The target is the DUF3194 domain-containing protein from Methanothermobacter.

Target sequence: MKKLTKEDSDKIAKLLSTTIEKFIFSKISKKEIRDIDITIVLDYEKGLDVDISIELIPYESSKIEPEIVKEAINLAYKELDQHIQHLDAPP

Starting nanobody, numbered sequentially along the chain: QVQLQESGGGLVQAGGSLRLSCAASGSTISGKAMGWYRQAPGKQREFVAISQNYGTTYAGSVKGRFTISRDNAKNTVYLQMNSLEPEDTAVYYCNVEIPGVDYWGQGTQVTVSA

Predicted complex (target, then binder):
């Protein structure tokens, strides 16, 4: 795998954050969420290793299913895998 | 049209803390990706942290020690750097990406002494 540049890191960060944001708001109204804290760690020492953590802070009267966070993370990893395949694929 | 001004750099002993600030003018930062990169002498500029609407992304080397945050009302992004190590010594650059264009600050020097 090609060594990632700063441009690649920026694209990966935007891809993951945008994917998660869009998924969460497709399931949950913005009125129910006080704050979303998406944390991504990109570690390049032994190839690309990505750690994704999401904290979803609802308003006190709101109830949000925890499976939504798990689904968002899974979708983000799937989108990342597809992105990486495009980087390695011949035209 | 967009200008970025970094501040908060300086000399600090290992284990110490610094808080970098990057004030933007010419455009609001709300909704835009802003980040910190660093370049040590003789090395390529490397990614440190990026802040987006709801997401923060960190390089593994700074995980748990650095925190990026933003204040949209002040049009400013911050980098809180804790538990500094000599290997963190570099010029730190603020960046904002508006579709099609990257804007960079002039950089602020951070020097961590043993």
């Amino acid at each position: 795998m090609k060594k990632l540049t700063k441009e690649d890191s920026d694209k990966i960060a935007k891809l993951l954050s945008t994917t998660i944001e869009k998924f969460i708001f497709s399931k949950i109204s913005k009125k129910e969420i006080r704050d979303i804290d998406i944390t991504i760690v990109l570690d390049y020492e032994k190839g690309l290793d990505v750690d994704i953590s999401i904290e979803l802070i609802p308003y006190e009267s709101s109830k949000i299913e925890p499976e939504i966070v798990k689904e968002a993370i899974n979708l983000a990893y799937k989108e990342l895998d597809q992105h990486i395949q495009h980087l390695d694929a011949p035209p | 049209q967009v200008q970025l001004q970094e501040s908060g750099g300086g000399l600090v002993q290992a284990g110490g803390s610094l808080r970098l600030s990057c004030a933007a003018s010419g455009s609001t930062i709300s909704g835009k990706a802003m980040g910190w990169y660093r370049q040590a002498p003789g090395k390529q500029r490397e990614f440190v942290a990026i802040s987006q609407n709801y997401g923060t992304t960190y390089a593994g080397s700074v995980k748990g020690r650095f925190t990026i945050s933003r204040d949209n009302a002040k049009n400013t992004v911050y980098l809180q750097m804790n538990s500094l190590e000599p290997e963190d010594t570099a010029v730190y650059y603020c960046n904002v990406e508006i579709p099609g264009v990257d804007y960079w600050g002039q950089g602020t020097q951070v020097t961590v002494s043993a």

Nothing was measured in the lab, so every structure and outcome here is a computed prediction.

When it came to I50R, Q52W and E97R together, predicted binding got far worse. In CDR2, I50 and Q52 had rested against the target's D10 and K14. E97 in CDR3 had formed a salt bridge with K14, which arginine would turn into a repulsion. The variant had no reliable pose, so the mutations' effects could not be separated.

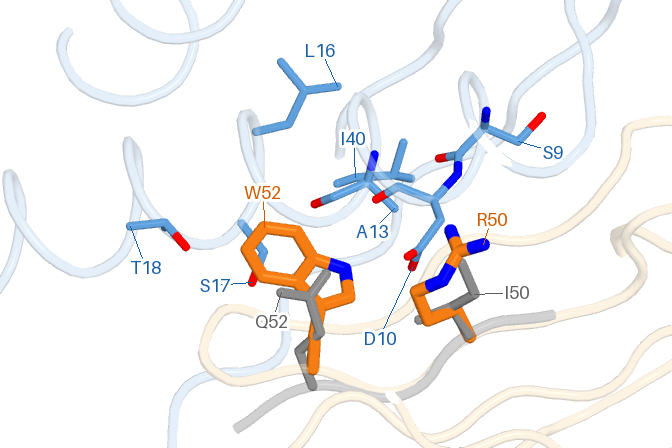
Q52W and I50R laid onto the earlier pose near target D10, A13 and S17, with old side chains gray, new ones orange and target residues blue. Here and below, any dashes link polar atoms that lie close in one sampled model; the description keeps to bonds found in a majority of the models.

The modelled interaction of the Q52M variant kept about the strength of the best design so far, still the starting nanobody. Methionine preserved glutamine's packing against the target's K14 and also reached A13. The amide therefore seemed dispensable, but the added contact brought no clear gain, and the mutation was not kept.

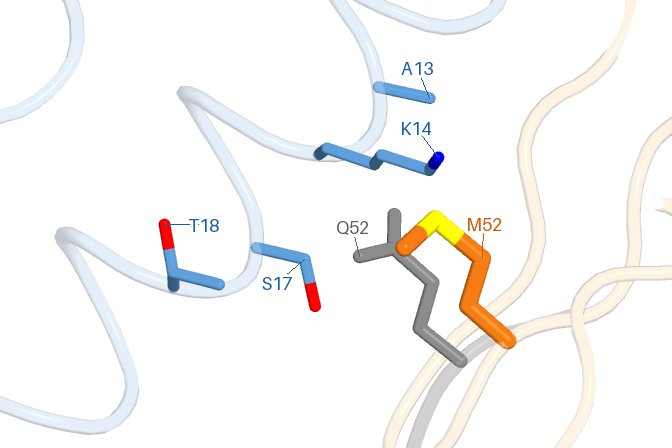
Q52M beside target A13, K14 and S17.

Versus the best design so far, Y54F was predicted to bind about equally well. Both rings at this CDR2 position lay against the target's E21, F25 and I36, and the backbone hydrogen bond to I38 remained. The tyrosine hydroxyl apparently contributed little. The starting design stayed in place.

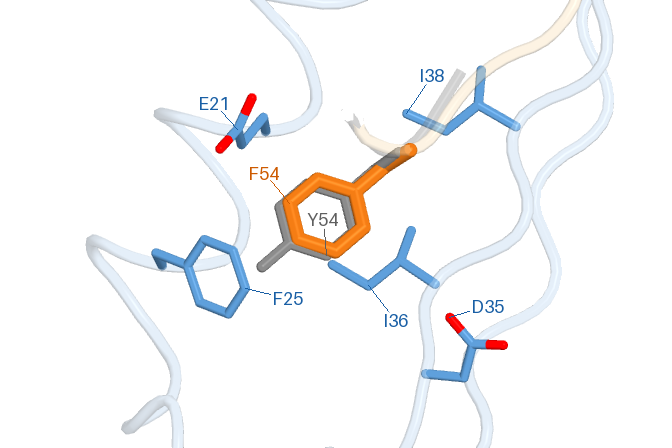
Y54F among target E21, F25, I36 and I38.

With T57M, predicted binding got worse. This CDR2 threonine sat between A13 on a target helix and I40 and L42 on a target strand. Methionine kept those contacts and added S9, while the binder's Q52 lost touch with K14. The contacts did not clearly explain the drop, though a longer side chain may fit this space less comfortably.

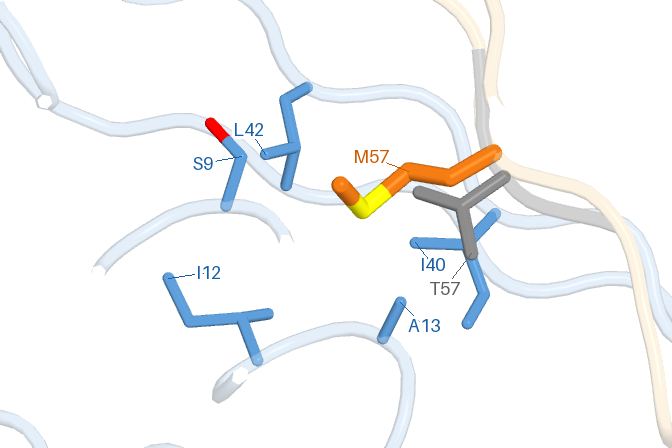
T57M near target S9, A13, I40 and L42.

The variant carrying Y54R, G55D and T57R lost a great deal of predicted strength and could not be placed with confidence. It put charges at three CDR2 positions: the ring against the target's F25 and I36, the glycine grazing S17 and I38, and the threonine beside I40 and L42. Charges are costly to bury in such largely nonpolar surroundings, so any of them could have contributed.

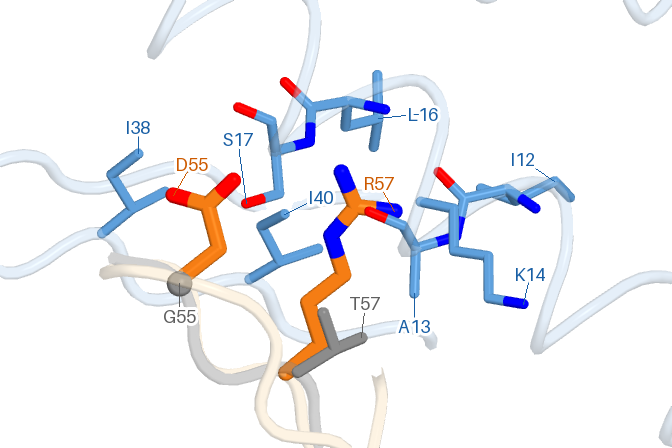
T57R and G55D overlaid on the earlier pose, near target A13, S17, I38 and I40.

Compared with the best design so far, Y54W, T57R and A59L together were expected to bind far worse. All three enlarged CDR2 side chains, including A59, which had only brushed the target's V41 and L42. Crowding was plausible, particularly at 57, where methionine alone had hurt, but there was no dependable pose to check.

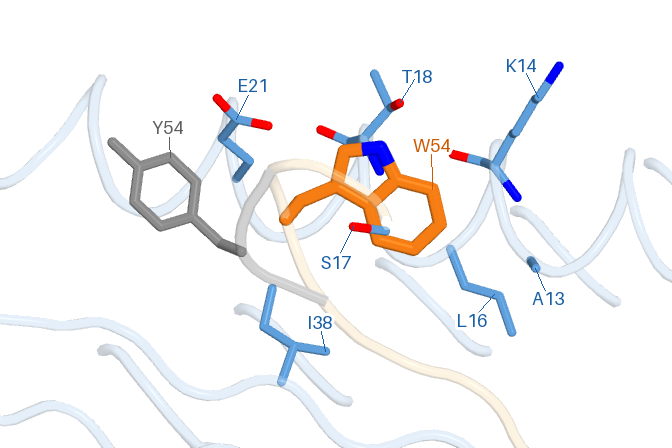
Y54W set on the earlier pose, near target S17, E21 and I38.

For I50R, Y54F and E97M, computed binding fell sharply, leaving no trustworthy pose. Since Y54F alone had been neutral, suspicion fell on the other two. E97M removed the charge that paired with the target's K14. I50R might have seemed a natural partner for the target's D10, but an opposite charge helps only if the side chain fits.

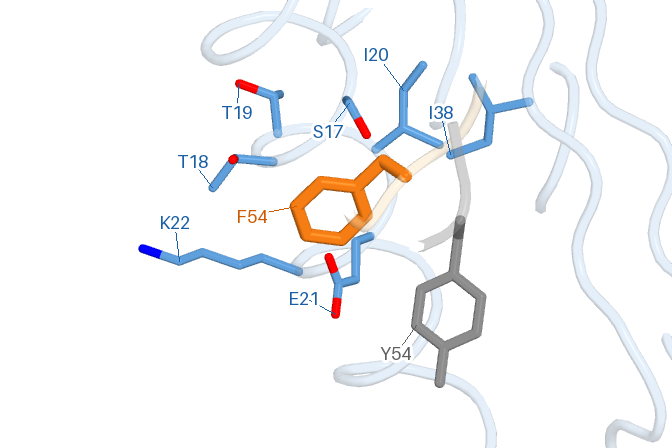
Y54F superimposed on the earlier pose, near target S17, E21 and I38.

The modelled interaction of the N53G, T56N and Y58E variant was far weaker, and its position was uncertain. N53 had made only glancing contact with the target's E21. T56 and Y58, however, had paired their backbones with the target's I38, I40 and L42, much as neighboring strands do in a β-sheet. Threonine and tyrosine suit that extended shape, so replacing them may have loosened the pairing. Y58E also removed the ring lying on the target's T39.

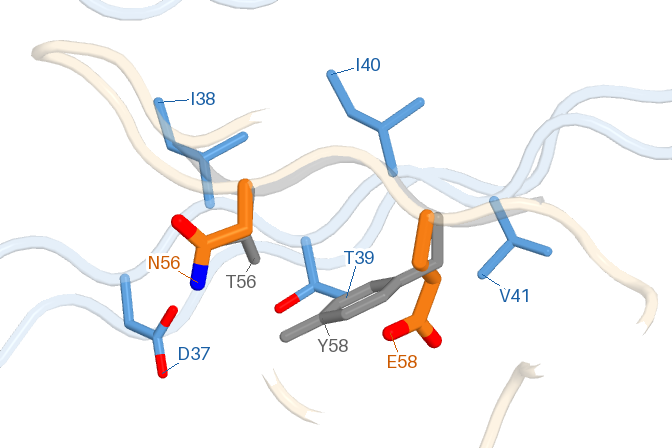
T56N and Y58E laid onto the earlier pose, along target D37 to V41.

Against the best design so far, Y54N, G55D and T57N were predicted to bind far worse, with no convincing pose. The binder gave up its ring against the target's F25 and I36 and brought more polar groups toward I38, I40 and L42. Those nonpolar side chains probably offered little to replace the water that such groups must shed.

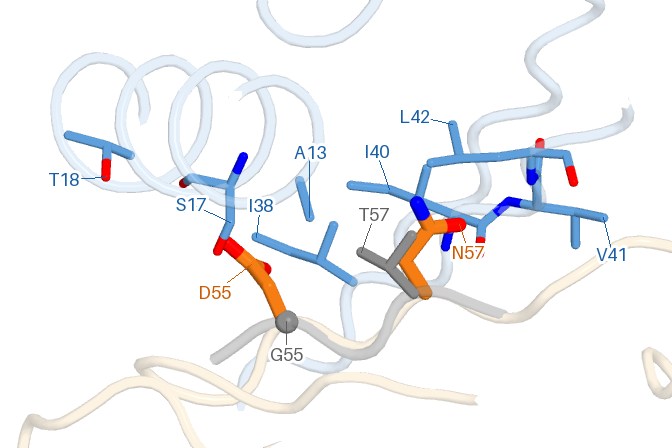
T57N and G55D overlaid on the earlier pose, near target A13, S17, I40 and L42.

When Y54W, T56N and E97F were combined, predicted binding again got far worse. They enlarged the ring beside the target's F25, replaced a threonine paired with the target's strand, and removed the salt bridge to K14. With no reliable pose and none of the three tested alone, the cause remained open.

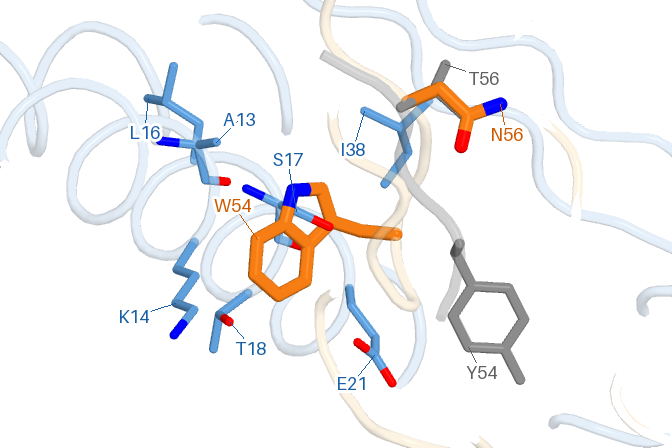
Y54W and T56N set on the earlier pose, near target S17, E21 and I38.

The T57D variant lost much of its computed strength, and no credible pose remained. Here a single mutation was responsible. Aspartate is close to threonine in size, but it would place a charge against the target's A13, I40 and L42, and it favors strands less. Taken with T57M, this suggested that the site preferred a compact, uncharged side chain.

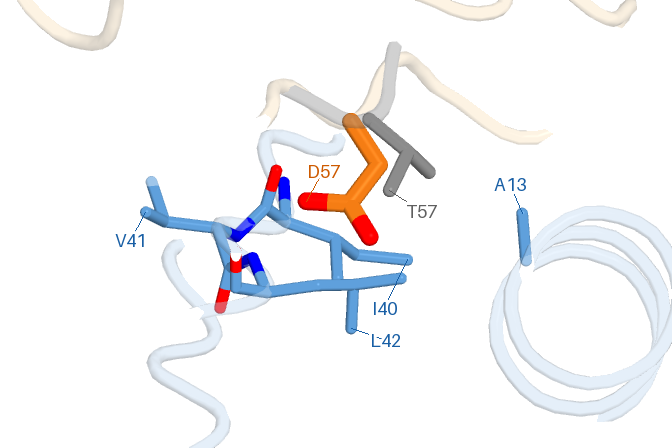
T57D superimposed on the earlier pose, beside target A13, I40 and L42.

Versus the best design so far, I50G, N53R and T56P were expected to bind far worse, and the complex could not be modelled reliably. Glycine removed the side chain resting on the target's D10, and arginine added bulk near E21. Proline lacks a backbone NH, so it could have disrupted the pairing of binder position 56 with the target's I38 and I40.

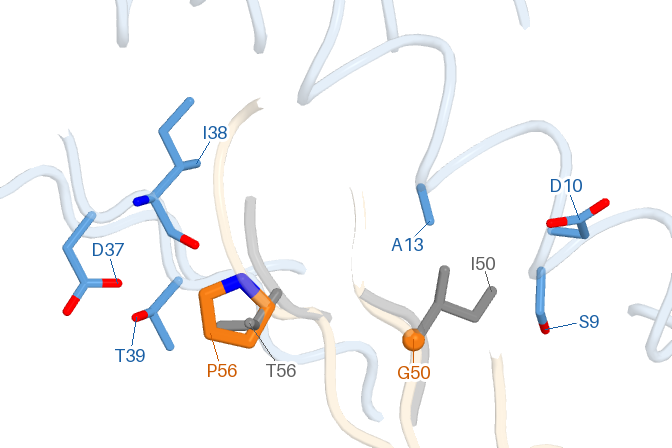
T56P and I50G laid onto the earlier pose, near target D10, D37 and I38.

With Y54E, predicted binding got worse. Glutamate still touched the target's E21 and I36, kept the backbone bond to I38 and added a backbone hydrogen bond to E21. It lost F25, however, and the target's K14 lost both its contact with Q52 and its salt bridge with E97. Trading an aromatic ring for a negative charge next to the acidic E21 was the likely cost.

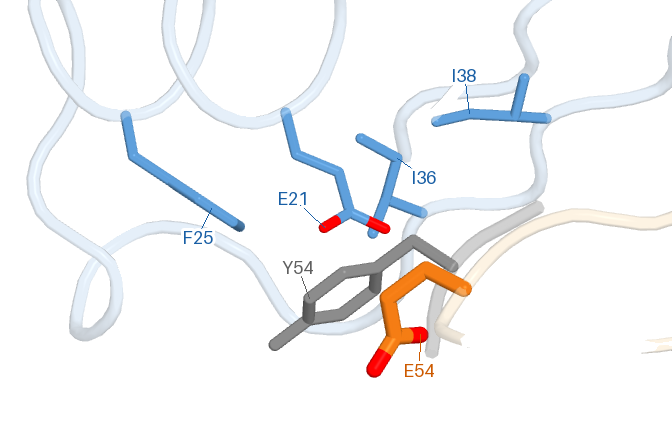
Y54E among target E21, F25, I36 and I38.

The modelled interaction of the Y54F, T56R and D102E variant gained strength, and it became the best design so far. R56 gave up one of threonine's hydrogen bonds to the target's I38, but kept the backbone pairing with I38 and I40 and formed a salt bridge with D37. F54 retained the ring's contacts and also packed against I38. In CDR3, D102 had made no lasting contact, whereas E102 lay near the like-charged D10 of the target. The new salt bridge was the most plausible benefit, although T56R was never tested alone. All three mutations were carried forward.

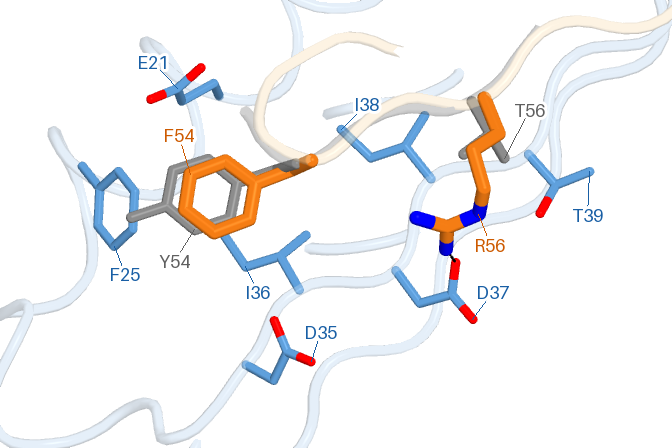
Y54F and T56R with target E21, F25, I36, D37 and I38.

Versus this new best design, G55T was predicted to bind better, and it too was kept. Where glycine had only skimmed the target's S17 and I38, threonine packed against S17, I38 and I40 and hydrogen-bonded to E21 through both backbone and side chain. The binder's N53 also settled against E21, though Q52 lost its contact with K14. Threonine's methyl and hydroxyl groups seemed well matched to a small gap that was nonpolar on one side and polar on the other.

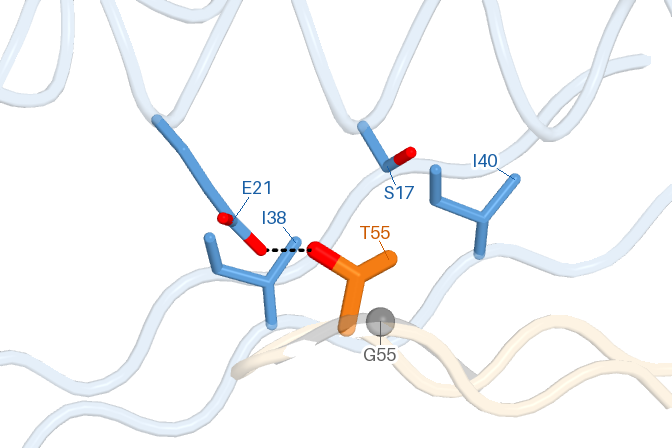
G55T between target S17, E21, I38 and I40.

When F54P, T55Y and Y58F were added to that design, predicted binding got far worse, with no dependable pose. Proline removed the aromatic ring against the target's F25 and I36, along with a backbone NH in a stretch bonded to E21 and I38. Tyrosine was probably too large for the gap T55 had filled. Y58F, over the target's T39, removed only a hydroxyl, but its own effect was unknown.

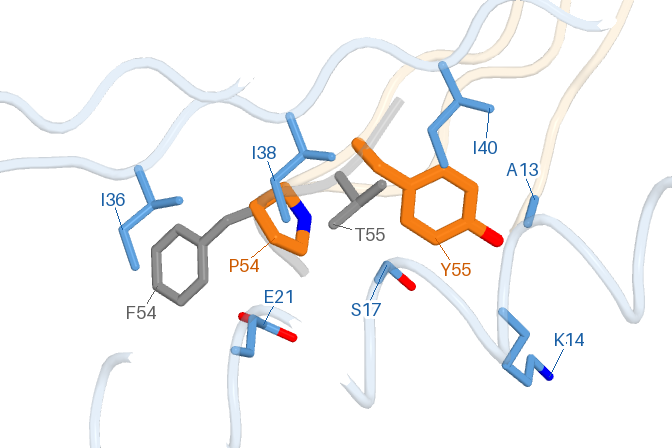
F54P and T55Y overlaid on the earlier pose, near target S17, E21, I36 and I38.

The variant with N53K, T55M and R56I lost a great deal of computed strength against the best design so far and had no reliable placement. It replaced two residues that hydrogen-bonded to the target's E21 and the arginine that paired with D37. Losing these polar contacts together could explain the drop, though no single mutation could be blamed.

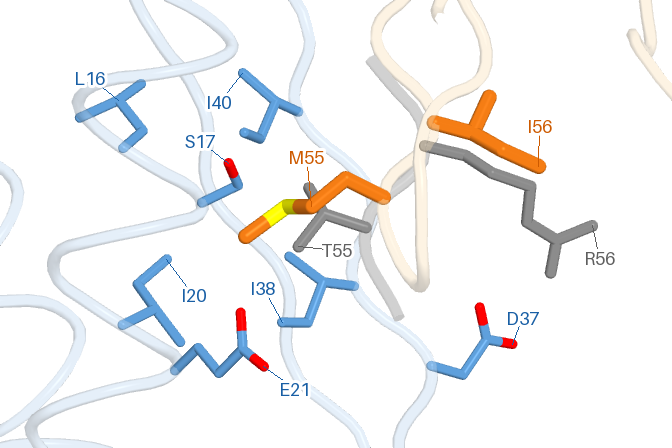
T55M and R56I set on the earlier pose, near target S17, E21, D37 and I38.

The best design overall carried Y54F, G55T, T56R and D102E. It was predicted to bind far better than the starting nanobody, with moderate confidence in the modelled interface.

Final sequence: QVQLQESGGGLVQAGGSLRLSCAASGSTISGKAMGWYRQAPGKQREFVAISQNFTRTYAGSVKGRFTISRDNAKNTVYLQMNSLEPEDTAVYYCNVEIPGVEYWGQGTQVTVSA

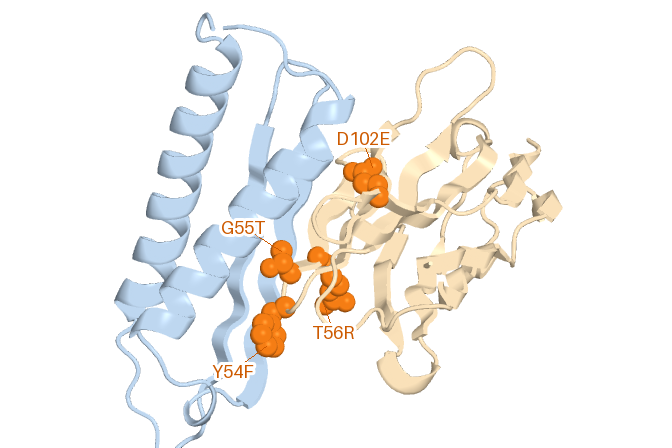
The whole final complex, with the target pale blue, the binder pale orange and the side chains that differ from the start as orange spheres.

The predictions favored a binder whose backbone, from CDR2 through G60, paired with the target's strand at I38, I40 and L42. Along that stretch, they favored phenylalanine or tyrosine at binder position 54 against F25 and I36, threonine at 55 between the strand and E21, and a compact, uncharged threonine at 57 against A13, I40 and L42. Arginine at 56, facing D37, was probably helpful. The best design also retained N53 against the target's E21, Y58 over T39 and I50 against D10, plus salt bridges from E97 to the target's K14 and from framework K63 to its D51, though none of these was tested alone.

The clearest things to avoid, by these predictions, were a negative charge at 54 or 57 and a longer side chain at 57. Proline in the paired stretch, bulk or charge at 55, and replacement of I50 or E97 also accompanied large predicted losses, but only in combination with other mutations, so those warnings were less certain.